The target is the AraC effector-binding domain-containing protein from Bacillota.

Target sequence: MNYEIVKLKEKTVAGIIIKTSNGDPNMQKVISETWQKFFMEGFYQSILNKKNHNTIGLYTNYENKLNGKYDMMTCCEIFNEDSLPNEIEIIRIPEGKYAKFQIKGNAMEIVGEFWNNLWKMDLNRKFSFDFEEYKGGCDMESAEIDIYISIA

Starting minibinder sequence: DEDDPERRYVIMMVMVSFRREFKAYRDGDISREELEKIIEQIRKVFERYGLSEDEFERFLRRLMRQ

This is the structural model for those sequences.
Amino acid sequence: MNYEIVKLKEKTVAGIIIKTSNGDPNMQKVISETWQKFFMEGFYQSILNKKNHNTIGLYTNYENKLNGKYDMMTCCEIFNEDSLPNEIEIIRIPEGKYAKFQIKGNAMEIVGEFWNNLWKMDLNRKFSFDFEEYKGGCDMESAEIDIYISIA
Amino acid sequence: DEDDPERRYVIMMVMVSFRREFKAYRDGDISREELEKIIEQIRKVFERYGLSEDEFERFLRRLMRQ
Repeated sequence: MNYEIVKLKEKTVAGIIIKTSNGDPNMQKVISETWQKFFMEGFYQSILNKKNHNTIGLYTNYENKLNGKYDMMTCCEIFNEDSLPNEIEIIRIPEGKYAKFQIKGNAMEIVGEFWNNLWKMDLNRKFSFDFEEYKGGCDMESAEIDIYISIA
Repeated sequence: DEDDPERRYVIMMVMVSFRREFKAYRDGDISREELEKIIEQIRKVFERYGLSEDEFERFLRRLMRQ
């Protein structure tokens, strides 16, 4: 998979968080249900100060890299923290160096394929903030997704 | 009546978020009755975004082909 190294400025994101682990047999179900909740229970709509329409799947607060618990957040980037509902959590994604991957294709398939292939790559991963950004305006069959992996 | 980019985006993301359930139906792991309950929940969300019945049926058919 092709990537470029980018230096990102800090992002403030707002959304809902769950904790899971790759060893949890329900991990994929819990992550999927968090995305469903974000849209179906009105959390996405409740964030009024979005920088854009895009949603972000953020993985952070890793307790032991691949072998421990981590937080997964469904969220949007925001201009400021004003007027957010009580249930909405806020995280700052730090400025720093990331490996940026641009993937395109059927939204139902390409993200899972990305994560399966990432484990085969020789990246110097930090396991700090890793996120996928679903670009607005795309069709399901030709979705555009940017994935940022924190690196040393 | 006006095309709303945010509405189209949300519709796409909702469909993607249910991909596991639709695959489970195609694989025979959940019943048609279980699938129809999920479809009804999705329909209610789309009504909040002003989606017409025809638009919903088209998106549903595309999802079911996955």

All structures and outcomes here are computed predictions of the interface, and none has been tested by experiment.

## Variant 1: Arg20Val

With Arg20Val in the binder's first helix, the modelled interface deteriorates. Arginine hydrogen-bonds to target Gln28 and lies against Gln28 and Lys29, whereas valine only grazes target Gln28 and Ser32. This polar patch seems to need a longer, hydrogen-bonding side chain. The starting design remains the incumbent, the best so far.

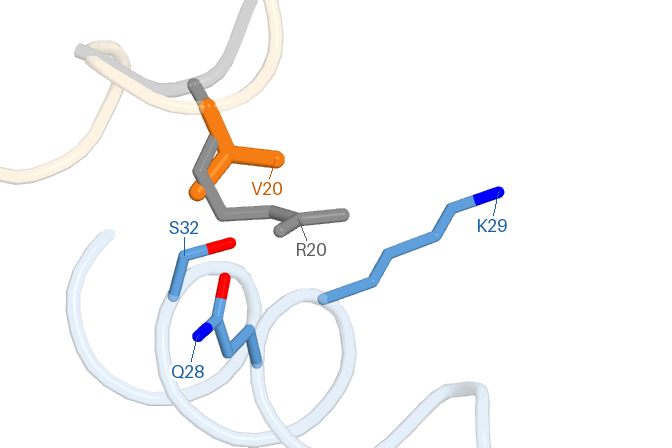
Arg20Val is shown with the old side chain in gray, the new in orange, and target Gln28, Lys29 and Ser32 in blue. Each close-up shows one of several predicted models, with close polar atoms joined by dashes; some don't hold up in repeat predictions, and the text doesn't count them.

## Variant 2: Val14Ile and Arg48Tyr

Val14Ile with Arg48Tyr ranks lower. Isoleucine keeps valine's contact with target Phe39 and adds target Met40. In the second helix, however, tyrosine gives up arginine's hydrogen bond to the Met40 backbone and merely brushes target Gln45. That loss may outweigh the added packing, though neither edit is tested alone.

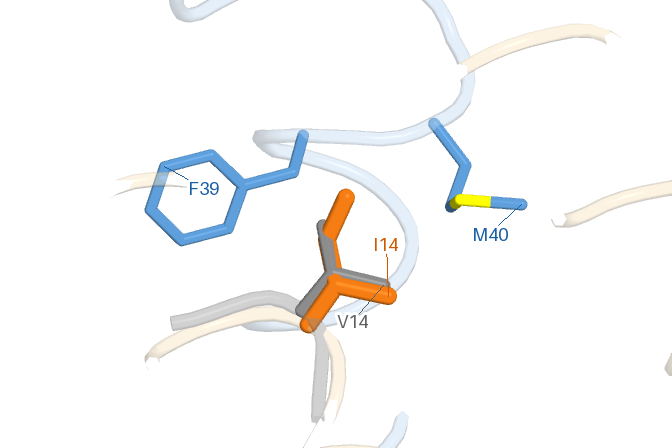
Val14Ile is shown beside target Phe39 and Met40.

## Variant 3: Met13Tyr and Val14Trp

Met13Tyr with Val14Trp is strongly disfavored by the calculation. In the incumbent, Met13 sits among target Trp35, Phe39 and Tyr134, and Val14 also meets Phe39. The variant cannot be placed reliably, so its contacts are unknown. Two large rings plausibly overfill a space suited to flexible methionine and small valine.

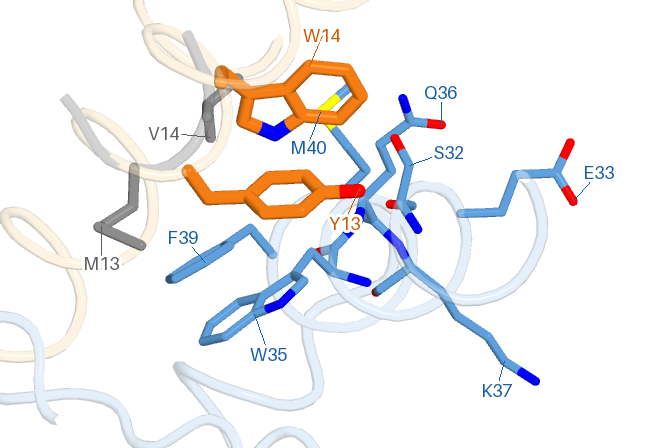
Met13Tyr and Val14Trp are laid onto the earlier pose, near target Trp35, Gln36, Phe39 and Met40.

## Variant 4: Val16Ala and Gln66Gly

The variant carrying Val16Ala and Gln66Gly is expected to be a much weaker binder. Valine rests on target Ala107 and Met108, while alanine touches target Met140 instead. At the binder's terminus, glycine loses glutamine's hydrogen bond to target Asn106. Both edits remove interacting atoms, so either could contribute.

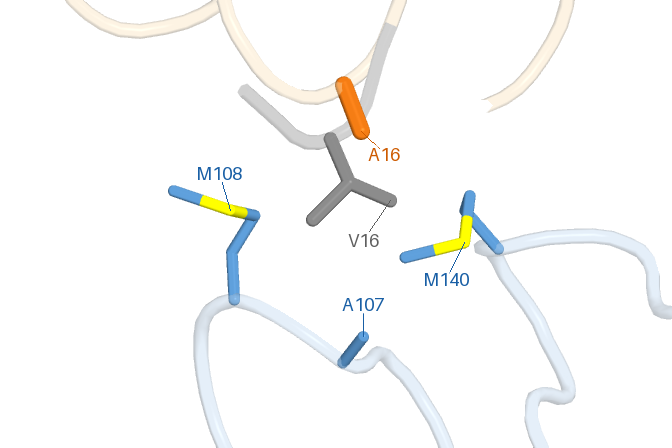
Val16Ala is shown with target Ala107, Met108 and Met140.

## Variant 5: Val16Ser and Glu21Val

Val16Ser with Glu21Val ranks far lower. No dependable binding pose emerges, leaving only the old contacts as clues. Serine would bring a hydroxyl to the nonpolar target residues Ala107 and Met108, and valine cannot reproduce the hydrogen bond from binder Glu21 to target Gln36.

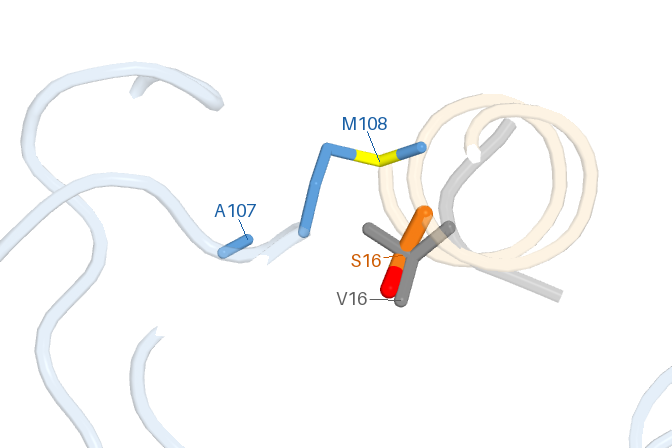
Val16Ser is laid onto the earlier pose, beside target Ala107 and Met108.

## Variant 6: Asp4Glu and Val45Phe

After Asp4Glu and Val45Phe, the modelled interface improves. Binder position 4 has no lasting target contact with either residue. In the second helix, phenylalanine keeps valine's contact with target Met40, offering a broad ring that suits methionine. Binder Tyr9, Val10 and Gln41 also gain contacts with target Tyr44, Phe39 and Met40, respectively. Tighter packing may explain the result, but credit belongs to the pair, and both edits enter the incumbent.

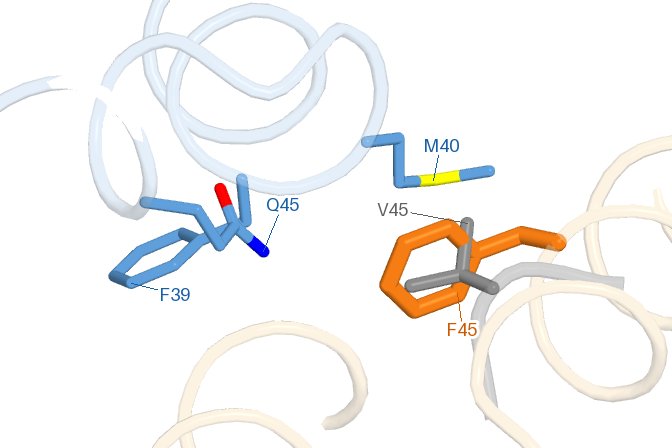
Val45Phe is shown with target Phe39, Met40 and Gln45.

## Variant 7: Arg19His

The single edit Arg19His is favored by the calculation and is carried forward. Histidine stays against target Met108, although in this model it lacks arginine's hydrogen bond to that residue's backbone. Meanwhile, binder Val16 gains contact with target Ala107, and binder Gln66 hydrogen-bonds to target Glu141. The compact ring may let these neighbors settle more comfortably.

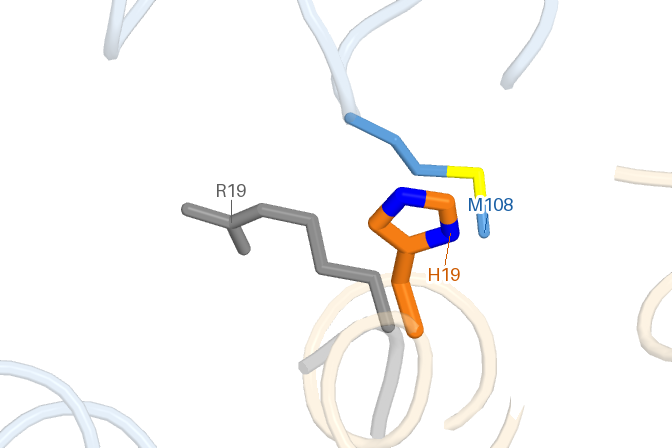
Arg19His is shown beside target Met108.

## Variant 8: Phe18Leu and Tyr49Arg

With Phe18Leu and Tyr49Arg, the modelled interface deteriorates sharply. Phenylalanine lies across target Gln36 and Met40, but leucine only skims target Ser32 and Gln36. Binder position 49 hardly reaches target Gln45 with either residue. Binder Tyr9 also loses target Tyr44 and His53. Hydrogen bonds gained by binder Ser17 and His19 apparently cannot offset the lost packing.

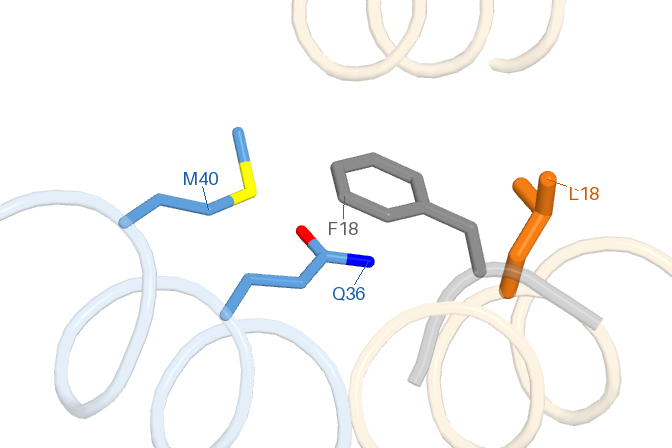
Phe18Leu is shown with target Gln36 and Met40.

## Variant 9: Met15Phe and Tyr49Leu

Met15Phe with Tyr49Leu ranks about level with the incumbent, and neither is kept. Phenylalanine retains methionine's contact with target Met140 and adds target Met108, while leucine loses a marginal contact with target Gln45. Binder Val16, Gln41 and Phe45 lose some packing, so gains and losses may cancel.

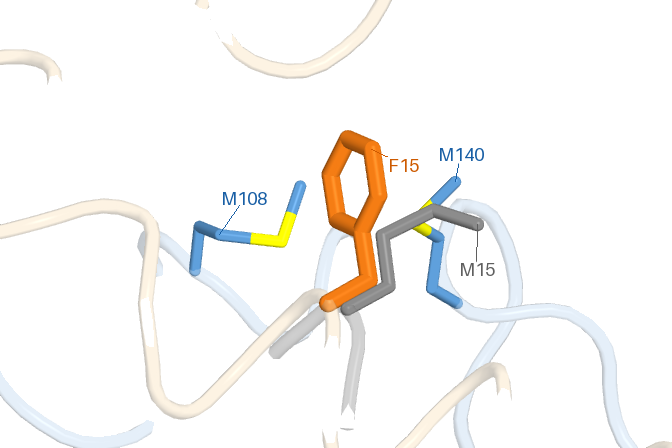
Met15Phe is shown with target Met108 and Met140.

## Variant 10: Met12Gln and Phe18His

Met12Gln and Phe18His together are expected to give a stronger binder, and both join the incumbent. Methionine lies against target Asp139 and Met140; glutamine stays against Met140 and hydrogen-bonds to its backbone, a suitable partner for an amide. Histidine preserves a ring against target Gln36 and Met40.

Nearby, binder Tyr9 trades target His53 and Asn54 for Phe39, while binder Met13 and Val16 gain target Met140 and Met108, respectively. The new bond and the shifted packing may both help.

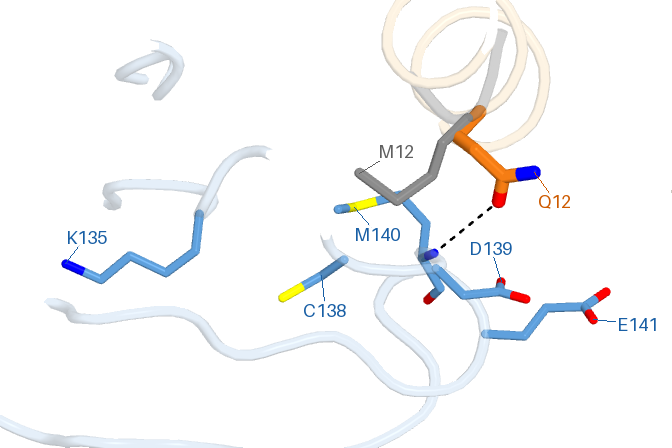
Met12Gln is shown near target Asp139, Met140 and Glu141.

## Variant 11: Met13Ile and Arg48Ile

Met13Ile with Arg48Ile is heavily disfavored by the calculation. Binder Ile13 keeps target Phe39 and Met140 but loses Trp35 and Tyr134, suggesting that a branched side chain cannot reach as far as methionine. Binder Ile48 loses the hydrogen bond to the target Met40 backbone, and binder Tyr9 loses its bond to the target Thr55 backbone.

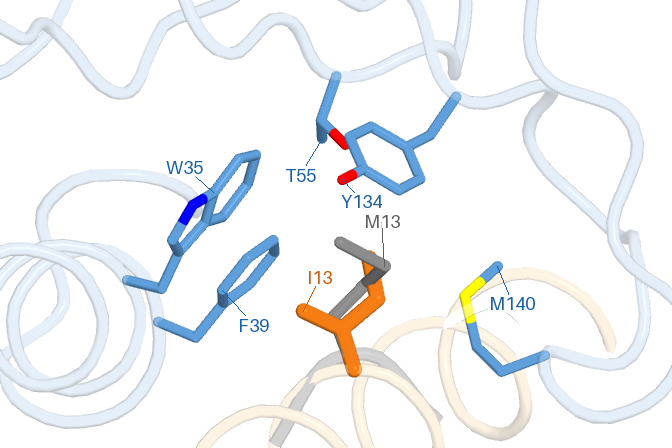
Met13Ile is shown among target Trp35, Phe39, Thr55, Tyr134 and Met140.

## Variant 12: Val10Ile

Val10Ile leaves the ranking essentially unchanged and is not adopted. Both side chains rest on target Phe39 and Tyr44, and isoleucine also reaches target Gln45. A salt bridge appears between binder Glu6 and target Lys50. There seems to be room for the extra carbon, but added contacts need not bring a predicted benefit.

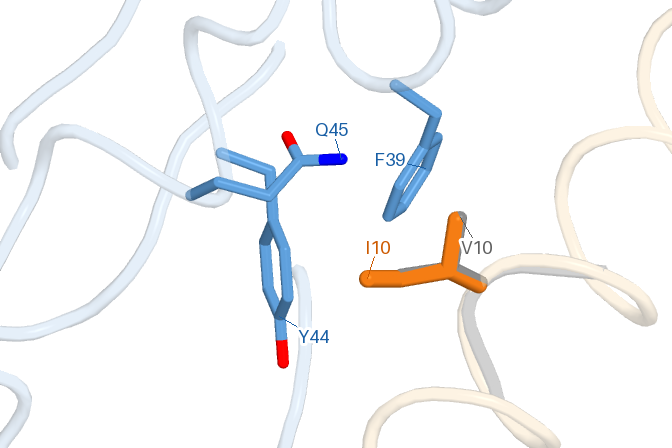
Val10Ile is shown with target Phe39, Tyr44 and Gln45.

## Variant 13: Val16Ile and Phe45Tyr

Combining Val16Ile and Phe45Tyr makes the modelled interface deteriorate greatly. Isoleucine keeps target Met140 but exchanges Met108 for Ala107, and tyrosine still meets target Met40. Farther away, binder Tyr9 loses target Phe39 and Tyr44, and binder Met13 loses target Met140. The added bulk may shift the helix, although the local contacts do not explain so large a drop.

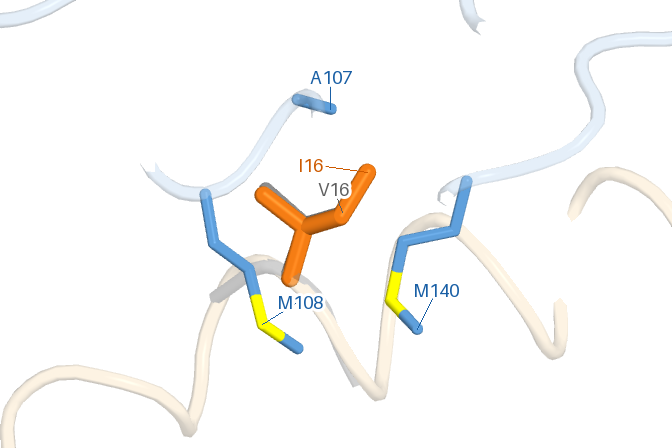
Val16Ile is shown with target Ala107, Met108 and Met140.

## Variant 14: Val14Trp and Val16Phe

Val14Trp with Val16Phe ranks far lower. The incumbent's Val14 touches target Met40, and its Val16 fits against target Met108 and Met140. The variant has no trustworthy pose. Large rings at these positions probably keep the first helix from seating.

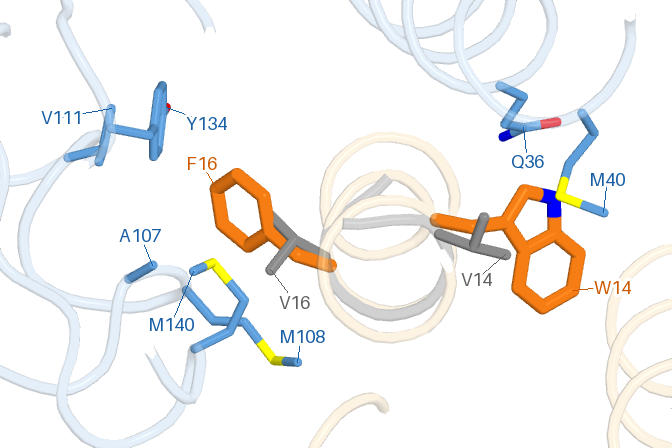
Val14Trp and Val16Phe are shown with target residues including Gln36, Met40, Met108 and Met140.

## Variant 15: Gln66Asn

Gln66Asn is neither favored nor disfavored by the calculation, so the incumbent stands. Like glutamine, asparagine hydrogen-bonds to target Asn106 and Glu141 and touches target Met108. The binder's terminus may be flexible enough to accommodate the shorter amide.

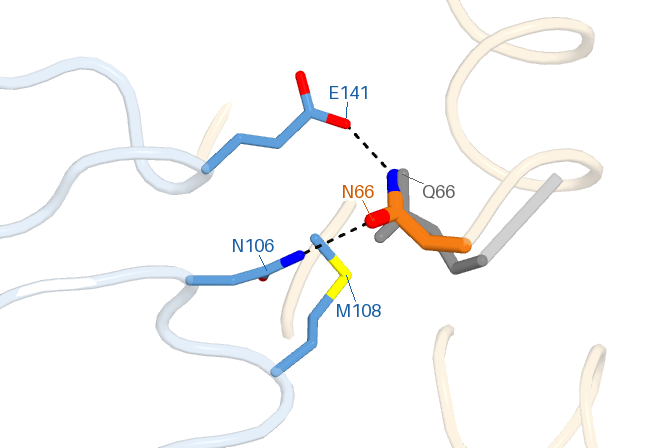
Gln66Asn is shown with target Asn106, Met108 and Glu141.

## Variant 16: Gln41Ser

With Gln41Ser, predicted binding stays about the same, and the edit is not retained. Either side chain makes only glancing contact with target Met40, so shortening this second-helix residue probably removes little.

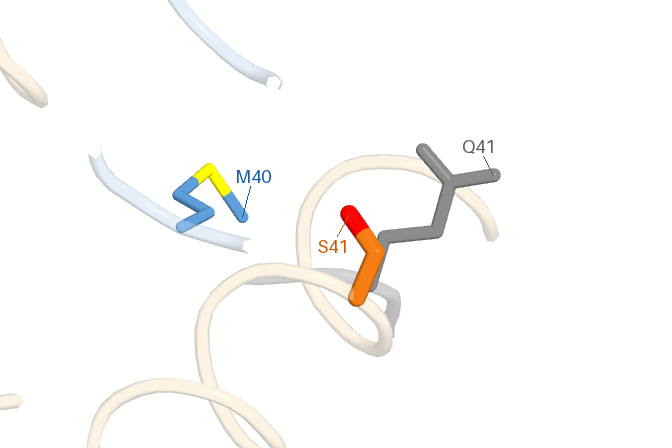
Gln41Ser is shown beside target Met40.

## The final design

The best design overall is variant 10, which carries Asp4Glu, Met12Gln, Phe18His, Arg19His and Val45Phe. It ranks far higher than the start, and its interface is confidently predicted.

Final sequence: DEDEPERRYVIQMVMVSHHREFKAYRDGDISREELEKIIEQIRKFFERYGLSEDEFERFLRRLMRQ

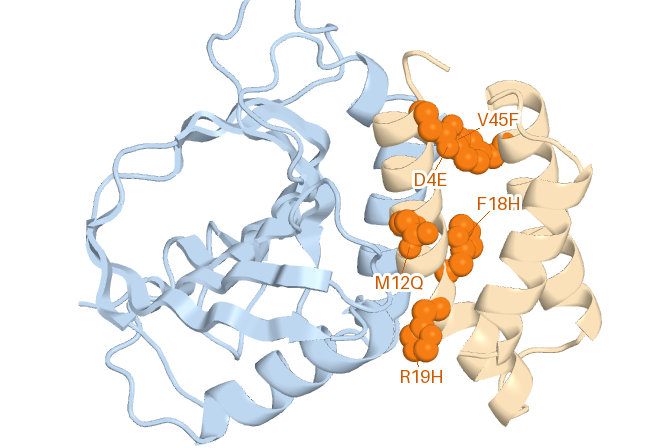
The final complex shows the target in pale blue and the binder in pale orange, with side chains that differ from the start as orange spheres.

## What this target wants

The predictions favor a closely fitted first helix. Binder Tyr9 combines ring packing with hydrogen bonds to target Thr55 and the Tyr134 backbone, while flexible Met13 reaches target Trp35, Phe39 and Tyr134. Small hydrophobic valines suit binder positions 14 and 16, and position 10 accepts valine or isoleucine.

Around this core, the favored design places rings at binder positions 18 and 45 against target Met40, and histidine at 19 against target Met108. Polar side chains secure the edges: binder Gln12 and Arg48 bond to the backbones of target Met140 and Met40, and binder Arg20 and Glu21 to target Gln28 and Gln36, respectively. Either amide serves at position 66.

The predictions disfavor valine at position 20. They also disfavor every variant that replaces binder Met13, Val14, Val16 or Arg48, or removes the ring at 18, although those edits all come in pairs and individual blame is uncertain. Above all, they suggest avoiding bulky aromatics at positions 13, 14 and 16.